Biochemist: The starting design is an antibody Fv against a VOC domain-containing protein from Actinomycetota.

The target sequence is: MRLRQIVIDSNDPGRLVRFWAELLGAEPVHRELGWAHVDTPGGVRMSFQPVPERKDVKNRLHLDFEADDIEAAVVRAVSLGASREGVVVTDGQGSFQVMRDPEGNEFCFVH

The starting design is: VH: EVQLVQSGAEVKKPGASVKVSCKASGYTFTKSYVYWVRQAPGQGLEWIGEIDFGEGEKNFNEKFKSRATLTVDTSTSTAYLELSSLRSEDTAVYYCARYTEKTYWGQGTLVTVSS VL: DIQMTQSPSSLSASVGDRVTITCKASQNKVPAVAWFQQKPGKAPKGLIRSTNKLESGVPSRFSGSGSGTDFTLTISSLQPEDFATYYCQQYNDYISTFGQGTKVEIK

Predicted starting complex, target first:
Amino acid sequence: MRLRQIVIDSNDPGRLVRFWAELLGAEPVHRELGWAHVDTPGGVRMSFQPVPERKDVKNRLHLDFEADDIEAAVVRAVSLGASREGVVVTDGQGSFQVMRDPEGNEFCFVH
Amino acid sequence: EVQLVQSGAEVKKPGASVKVSCKASGYTFTKSYVYWVRQAPGQGLEWIGEIDFGEGEKNFNEKFKSRATLTVDTSTSTAYLELSSLRSEDTAVYYCARYTEKTYWGQGTLVTVSS
Amino acid sequence: DIQMTQSPSSLSASVGDRVTITCKASQNKVPAVAWFQQKPGKAPKGLIRSTNKLESGVPSRFSGSGSGTDFTLTISSLQPEDFATYYCQQYNDYISTFGQGTKVEIK
Repeated sequence: MRLRQIVIDSNDPGRLVRFWAELLGAEPVHRELGWAHVDTPGGVRMSFQPVPERKDVKNRLHLDFEADDIEAAVVRAVSLGASREGVVVTDGQGSFQVMRDPEGNEFCFVH
Repeated sequence: EVQLVQSGAEVKKPGASVKVSCKASGYTFTKSYVYWVRQAPGQGLEWIGEIDFGEGEKNFNEKFKSRATLTVDTSTSTAYLELSSLRSEDTAVYYCARYTEKTYWGQGTLVTVSS
Repeated sequence: DIQMTQSPSSLSASVGDRVTITCKASQNKVPAVAWFQQKPGKAPKGLIRSTNKLESGVPSRFSGSGSGTDFTLTISSLQPEDFATYYCQQYNDYISTFGQGTKVEIK
């Protein structure tokens, strides 16, 4: 079997897909009833599903995006509407920075 | 403002094929799917399928998958639905639609299938 | 395959009435629905997206709600221009389906 896509619930898929498309250097695609997607450079599709309910607990699934320069990635993501949570953490496996997308979904830049 | 302009009404015999065009006009940055819906006289809306107006990815209602062909011509901003092996129950108004910030509909194309 | 069943199939109402139309999904796999209005001889017009978000230019007397398998379109005070047929639509896993429609007629 093959991972076909990751589906992310969104209150505004049009806005959220533009954030992720800009961040990843990909093109947003709009689908019926407000669905949208971006095909990531790594070959996995990120789809945004319109839902009425808001996020109210932290993610149980976290996406990690490899970044050569975490601070540069953070600055760019914030300019696009993300926020950083905490500081860069360095451990024996490397460095990471927790981020939130414009709808508050946690993800990480990792190095 | 986006407008979707469809080809004119068609009259066909059973067993024939029909090809309906849907031309997008007006300004748009947004890449989107074009989808097709039909409505038989006095009946509700029935979804036929969709096509990506760029890469050509297609998805179909299983009912139509063997008889429907969806294509796009990006140079003219036109989408096409071709339905083969027509029957009298295929008599309907055929609509194209696109979603970007809202749903845009074509004006509809009446296809009549009669002996 | 997800089917959407609307209730009622038709109704008669007076100007000023509160009208409620329901749409029921055959499976709990529909995270959100859209609602459309259609007048005779015209293409459908979008009213509500994402269950409860009003489309631009749609009067505030229209509202939507619901979750799980049960979704509702409400017209708080029916106006003469609201006599039409209303459809719900869902889109899941690249496949879309419509409800069978609800005709709203003048009493």

How does it sit on the target?

Structural biologist: All structures and binding outcomes here are computed predictions, with no laboratory measurement behind them. Numbering runs sequentially along each chain, and binder residues are marked heavy or light.

The Fv gathers around target residues 29 to 35. Heavy K31 and Y33 form backbone hydrogen bonds with target H30. Target E32 meets heavy Y35, heavy W47 and light Q89, while target L33 nestles between the chains, against heavy Y99 and light A34, F36, Q89 and Y91. Further out, light CDR1 and CDR2 reach target Q49 and P52.

Biochemist: The first trial is G to N at heavy position 54, in CDR2. What happens?

Structural biologist: It scores about level with the start. Neither residue makes a lasting contact with the target, which probably explains the indifference. The start remains the running best.

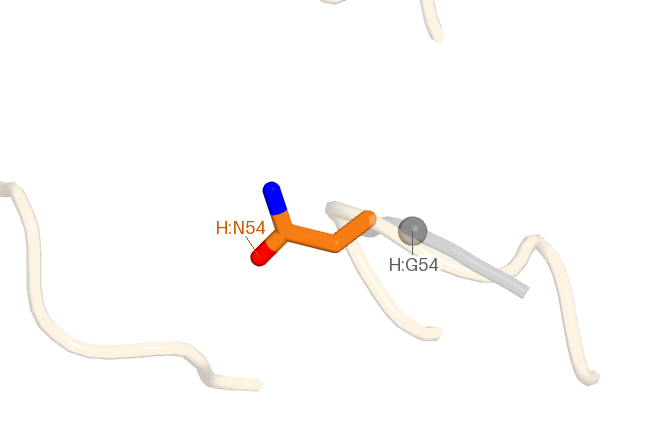
Heavy G to N at position 54, with no target residue near enough to draw; close-ups show old side chains in gray, new ones in orange and target residues in blue. In every panel, a dashed line is a polar contact in that particular model; the text goes by what most predictions agree on, which may be fewer bonds.

Biochemist: What about S to P at light position 96, in CDR3?

Structural biologist: That is predicted to bind more weakly, so serine stays. It only grazes target E32, and the proline variant cannot be placed reliably. Proline restricts the backbone and might distort the loop, but that is an inference.

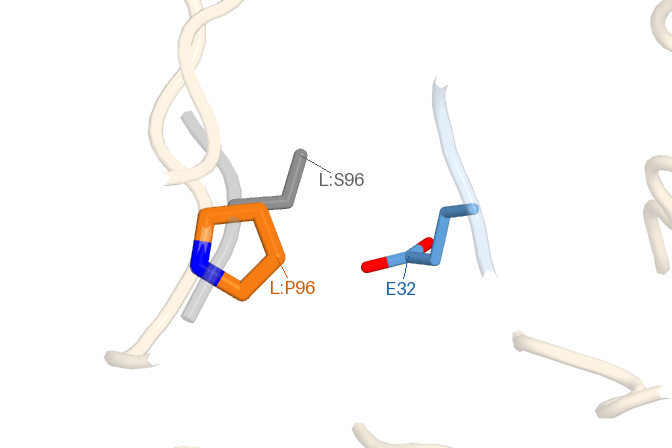
Light S to P at position 96, with target E32.

Biochemist: And two light edits together, A to N at position 32 and Y to W at position 91?

Structural biologist: The pair scores far below the running best and is dropped. Light A32, in CDR1, just brushes target P50 and P52. Light Y91, in CDR3, lies against target R31, E32, L33 and W35 and hydrogen bonds to that arginine. A larger ring may not fit there, but the variant has no dependable pose and neither edit is isolated.

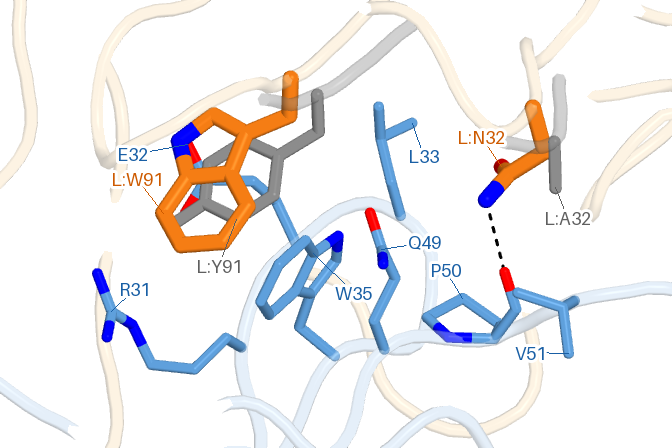
Light A to N at position 32 and Y to W at position 91, with target R31 to L33, W35 and Q49 to V51.

Biochemist: How does Y to I at heavy position 35, in CDR1, fare?

Structural biologist: Predicted binding is weaker, and tyrosine is retained. It rests against target E32, and a shorter, wholly nonpolar isoleucine may be a poor neighbor for that carboxylate. The new complex is too uncertain to confirm this.

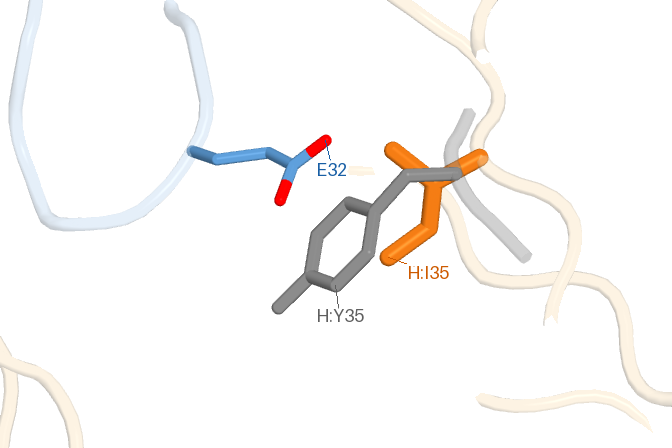
Heavy Y to I at position 35, with target E32.

Biochemist: What does P to I at light position 31, in CDR1, do?

Structural biologist: It scores below the running best and is set aside. Proline touches target Q49, while isoleucine keeps that contact and adds target V51, so the contacts alone don't explain the decline.

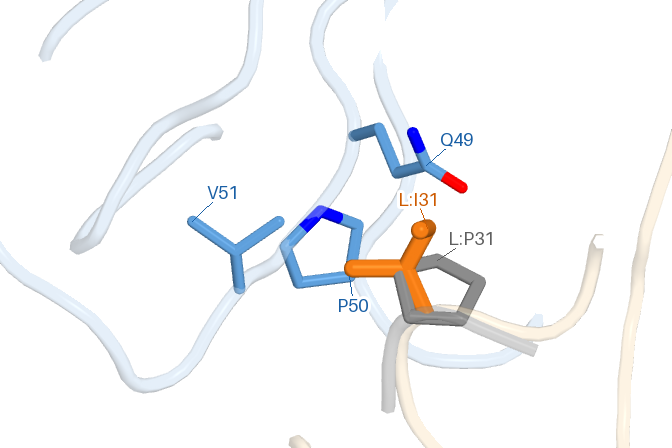
Light P to I at position 31, with target Q49, P50 and V51.

Biochemist: And Y to L at heavy position 99, in CDR3?

Structural biologist: This variant is predicted to bind far more weakly, so tyrosine stays. Its ring covers target L33 and G34, whereas the leucine variant has no trustworthy placement. A broad, flat side chain may suit that surface better than a branched one.

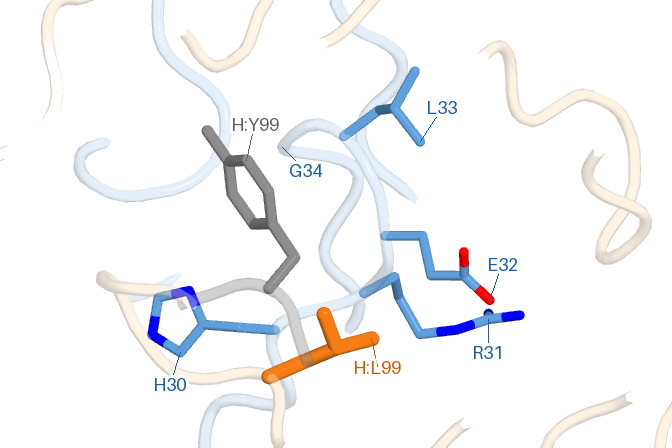
Heavy Y to L at position 99, with target H30 through G34.

Biochemist: What about two heavy edits, K to R at position 31 and T to D at position 100?

Structural biologist: Together they are predicted to bind more tightly, and both enter the running best. In CDR1, heavy R31 keeps lysine's contacts with target E27, V29 and H30 and adds a salt bridge to target E27. In CDR3, heavy T100 skims target H30, while aspartate has no persistent contact. Elsewhere, heavy E57 gains a salt bridge with target R31, and heavy T30 leaves target H30. Arginine pairs well with carboxylates, a plausible reason for the gain, but the credit belongs to the pair.

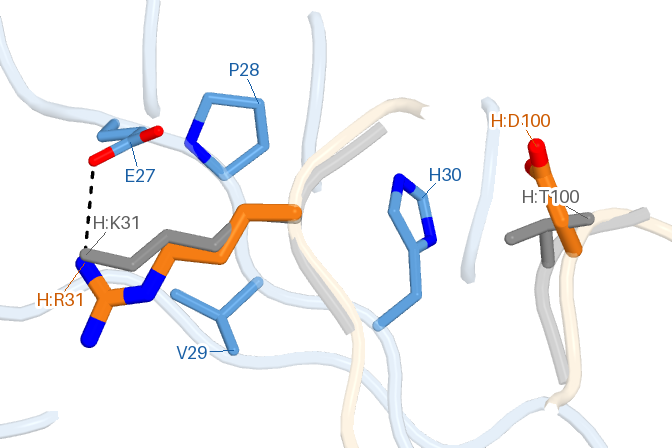
Heavy K to R at position 31 and T to D at position 100, with target E27 through H30.

Biochemist: From there, what of R to G at heavy position 31 with Y to W at light position 91?

Structural biologist: That scores far below the running best, and neither edit is kept. Glycine removes the side chain that pairs with target E27, and tryptophan replaces the tyrosine lying along target R31 to L33. No reliable pose emerges. Both trials with light W91 fall steeply, which casts suspicion on it, though each includes another edit.

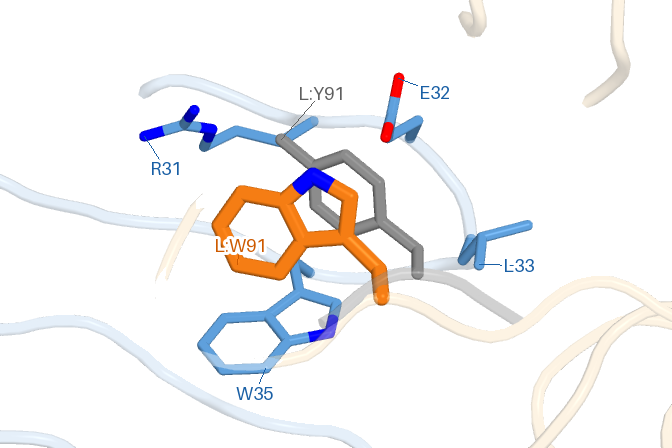
Light Y to W at position 91, with target R31, E32, L33 and W35.

Biochemist: How about Y to Q at heavy position 99?

Structural biologist: Binding is predicted to be far weaker, so the edit is dropped. Glutamine touches target E32 and L33 and hydrogen bonds to the latter's backbone, but gives up target G34. Light F36 also loses target L33, and light Y91 loses its backbone bond to target W35, although heavy T30 regains target H30. As with leucine, the missing ring may be the problem, since it seems to support the surrounding packing.

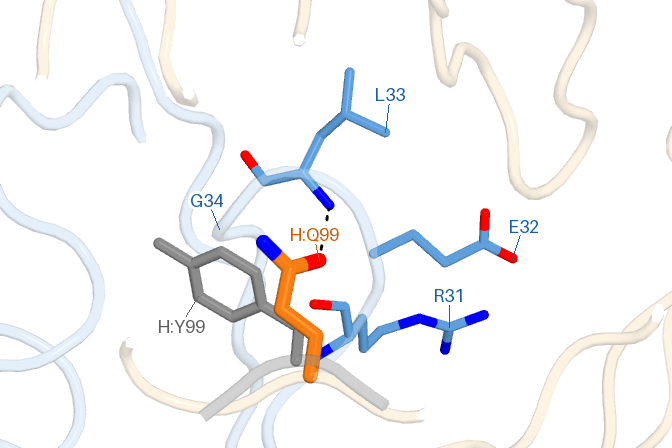
Heavy Y to Q at position 99, with target R31 through G34.

Biochemist: And P to S at light position 31?

Structural biologist: Predicted binding is essentially unchanged, and proline stays. Serine still touches target Q49 and adds hydrogen bonds to it and to the backbone of target P50. Those may merely replace bonds to water. Taken with isoleucine, this suggests the position prefers something compact.

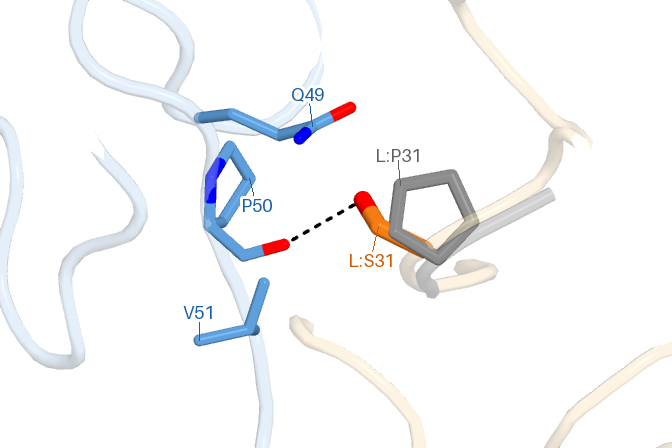
Light P to S at position 31, with target Q49, P50 and V51.

Biochemist: What happens with R to K at heavy position 31 plus N to D at light position 52, in CDR2?

Structural biologist: The combination scores far below the running best and is discarded. Lysine keeps target V29 and H30 but loses target E27, salt bridge included. Light position 52 only grazes target P52 with either residue. Heavy E57 loses its bridge to target R31, and light K53 its bond to the backbone of target N11, while heavy Y99 gains contact with target E32. The lost polar contacts may matter, but the lysine's effect cannot be separated from that of the new negative charge.

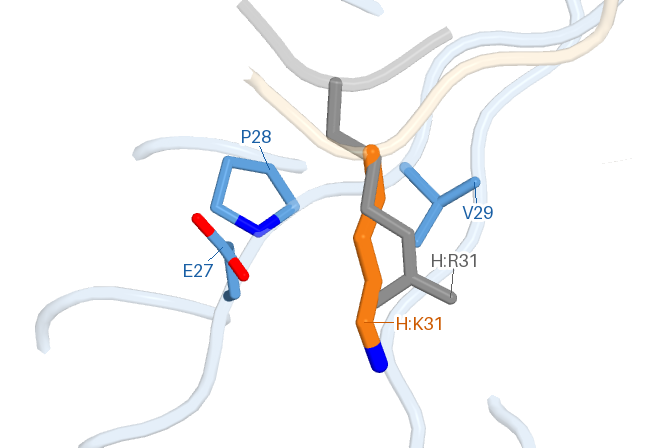
Heavy R to K at position 31, with target E27, P28 and V29.

Biochemist: What about D to G at light position 93, in CDR3?

Structural biologist: It scores above the running best and is carried forward. Aspartate has no stable target contact, whereas glycine hydrogen bonds through its backbone to target R31. That arginine loses its bridge with heavy E57 and its packing with light Y94. Glycine's flexibility may let the loop present its backbone more favorably.

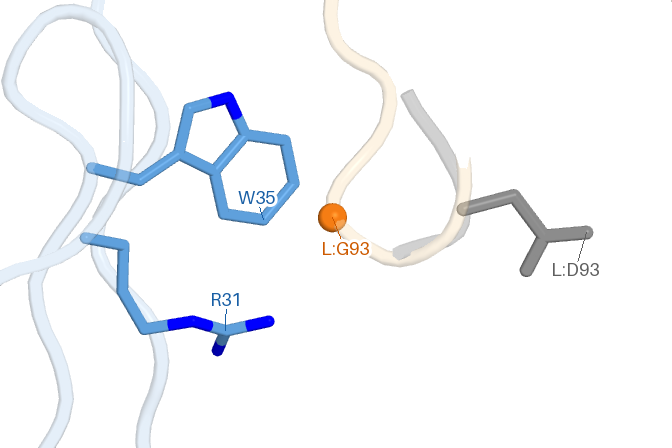
Light D to G at position 93, with target R31 and W35.

Biochemist: And D to A at heavy position 52, in CDR2?

Structural biologist: The alanine variant is predicted to bind more weakly, so aspartate remains. Only a faint contact with target V29 disappears, which hardly explains the result. Aspartate might help shape its own loop.

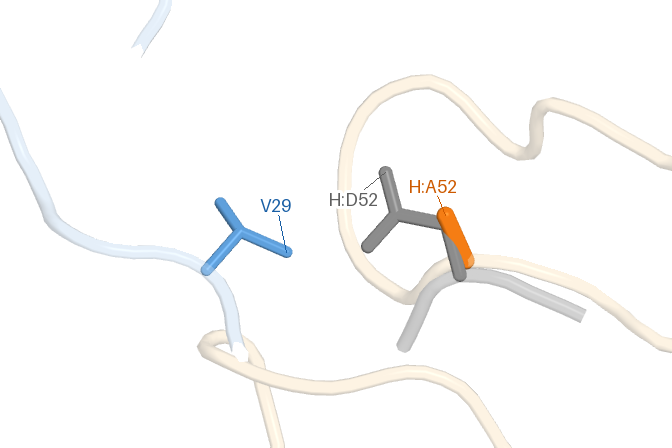
Heavy D to A at position 52, with target V29.

Biochemist: How do F to T at heavy position 29, in CDR1, and N to W at light position 52 fare together?

Structural biologist: They score below the running best, and neither is adopted. Heavy F29 leans on target H30, a contact threonine loses as heavy T30 picks it up. Light W52 settles against target P52, which asparagine scarcely reaches. Losing phenylalanine may unsettle heavy CDR1, but either edit could be responsible.

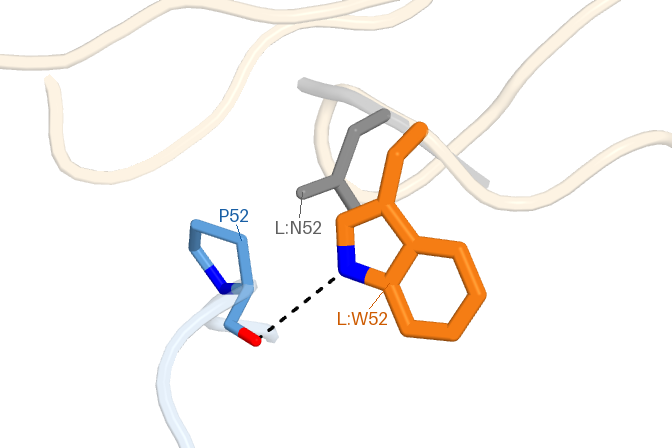
Light N to W at position 52, with target P52.

Biochemist: What about Y to N at heavy position 35 with E to W at heavy position 57, in CDR2?

Structural biologist: Predicted binding is far weaker, and both are dropped. Asparagine still touches target E32 and adds a hydrogen bond to it. Tryptophan trades the salt bridge with target R45 for packing against target R4 and R45. The pose also shifts. Heavy R31 loses its bridge to target E27 and its backbone bond to target H30, instead pairing with target D39 and approaching the like charge of target R45. Heavy S32 leaves target H30, and heavy Y33 gains a hydrogen bond to target R45. The disturbed backbone pairing may be costly, whichever edit causes it.

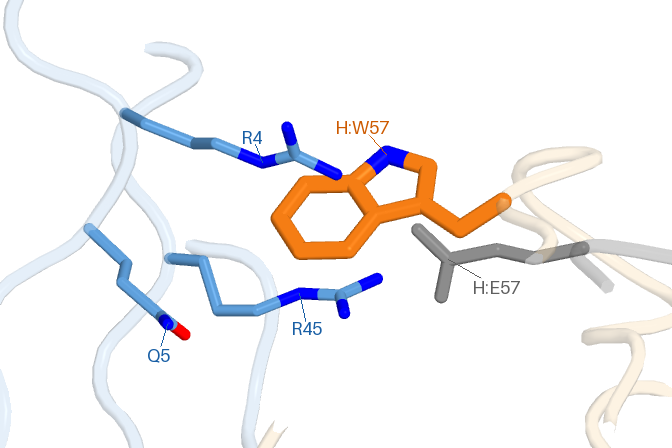
Heavy E to W at position 57, with target R4, Q5 and R45.

Biochemist: And Y to L at heavy position 99, on the present running best?

Structural biologist: It scores far below, as it does on the starting design, so tyrosine stays. Leucine reaches target G34 but not L33, and light F36 loses target L33 too. Glutamine costs that same light F36 contact, which supports the idea that the ring holds target L33 between the chains.

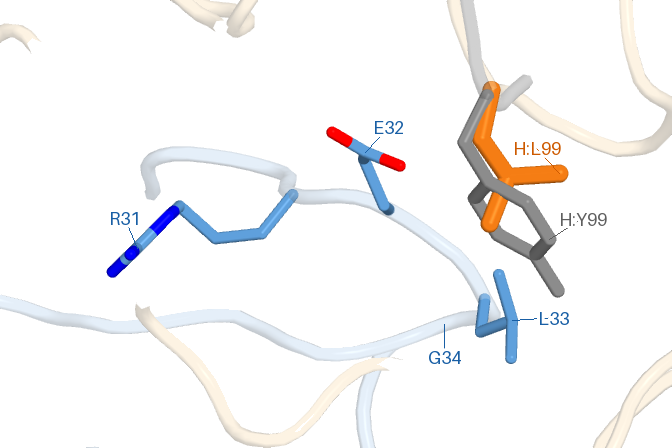
Heavy Y to L at position 99, with target R31 through G34.

Biochemist: Which design is best overall?

Structural biologist: The one with heavy K to R at position 31, heavy T to D at position 100 and light D to G at position 93. It is predicted to bind far more tightly than the start, and its interface is modelled with confidence.

Its sequence is: VH: EVQLVQSGAEVKKPGASVKVSCKASGYTFTRSYVYWVRQAPGQGLEWIGEIDFGEGEKNFNEKFKSRATLTVDTSTSTAYLELSSLRSEDTAVYYCARYDEKTYWGQGTLVTVSS VL: DIQMTQSPSSLSASVGDRVTITCKASQNKVPAVAWFQQKPGKAPKGLIRSTNKLESGVPSRFSGSGSGTDFTLTISSLQPEDFATYYCQQYNGYISTFGQGTKVEIK

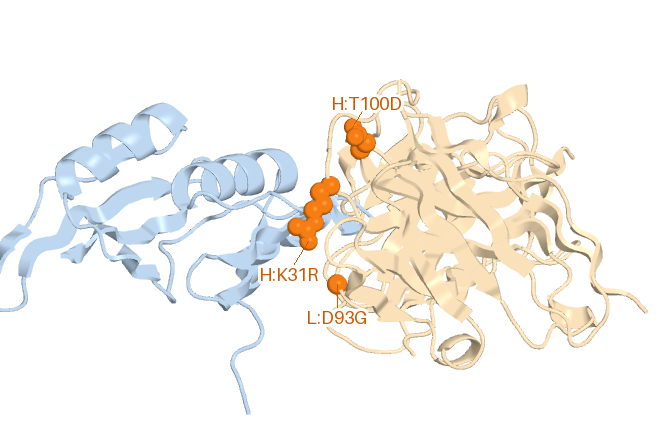
The whole final complex, with the target pale blue, the binder pale orange and side chains that differ from the start as orange spheres.

Biochemist: So what does this target want from a binder?

Structural biologist: The predictions favor backbone pairing between heavy CDR1 and target H30, with tyrosines around target E32 and L33. The case is clearest for heavy Y99, followed by heavy Y35, while light Y91 is replaced only alongside other edits. Heavy W47 and light Q89 hydrogen bond to target E32 but are never varied.

Around that core, the favored design has complementary charges: heavy R31 against target E27, heavy E50 against target R31 and heavy E57 against target R45. The gain with heavy R31 comes jointly with heavy D100. The predictions also favor glycine at light 93, aspartate over alanine at heavy 52, and compact proline or serine at light 31.

They disfavor replacing the core tyrosines, proline at light 96 and isoleucine at light 31. An added contact is not enough to justify an edit, especially if it loosens the modelled hold on target H30 or L33.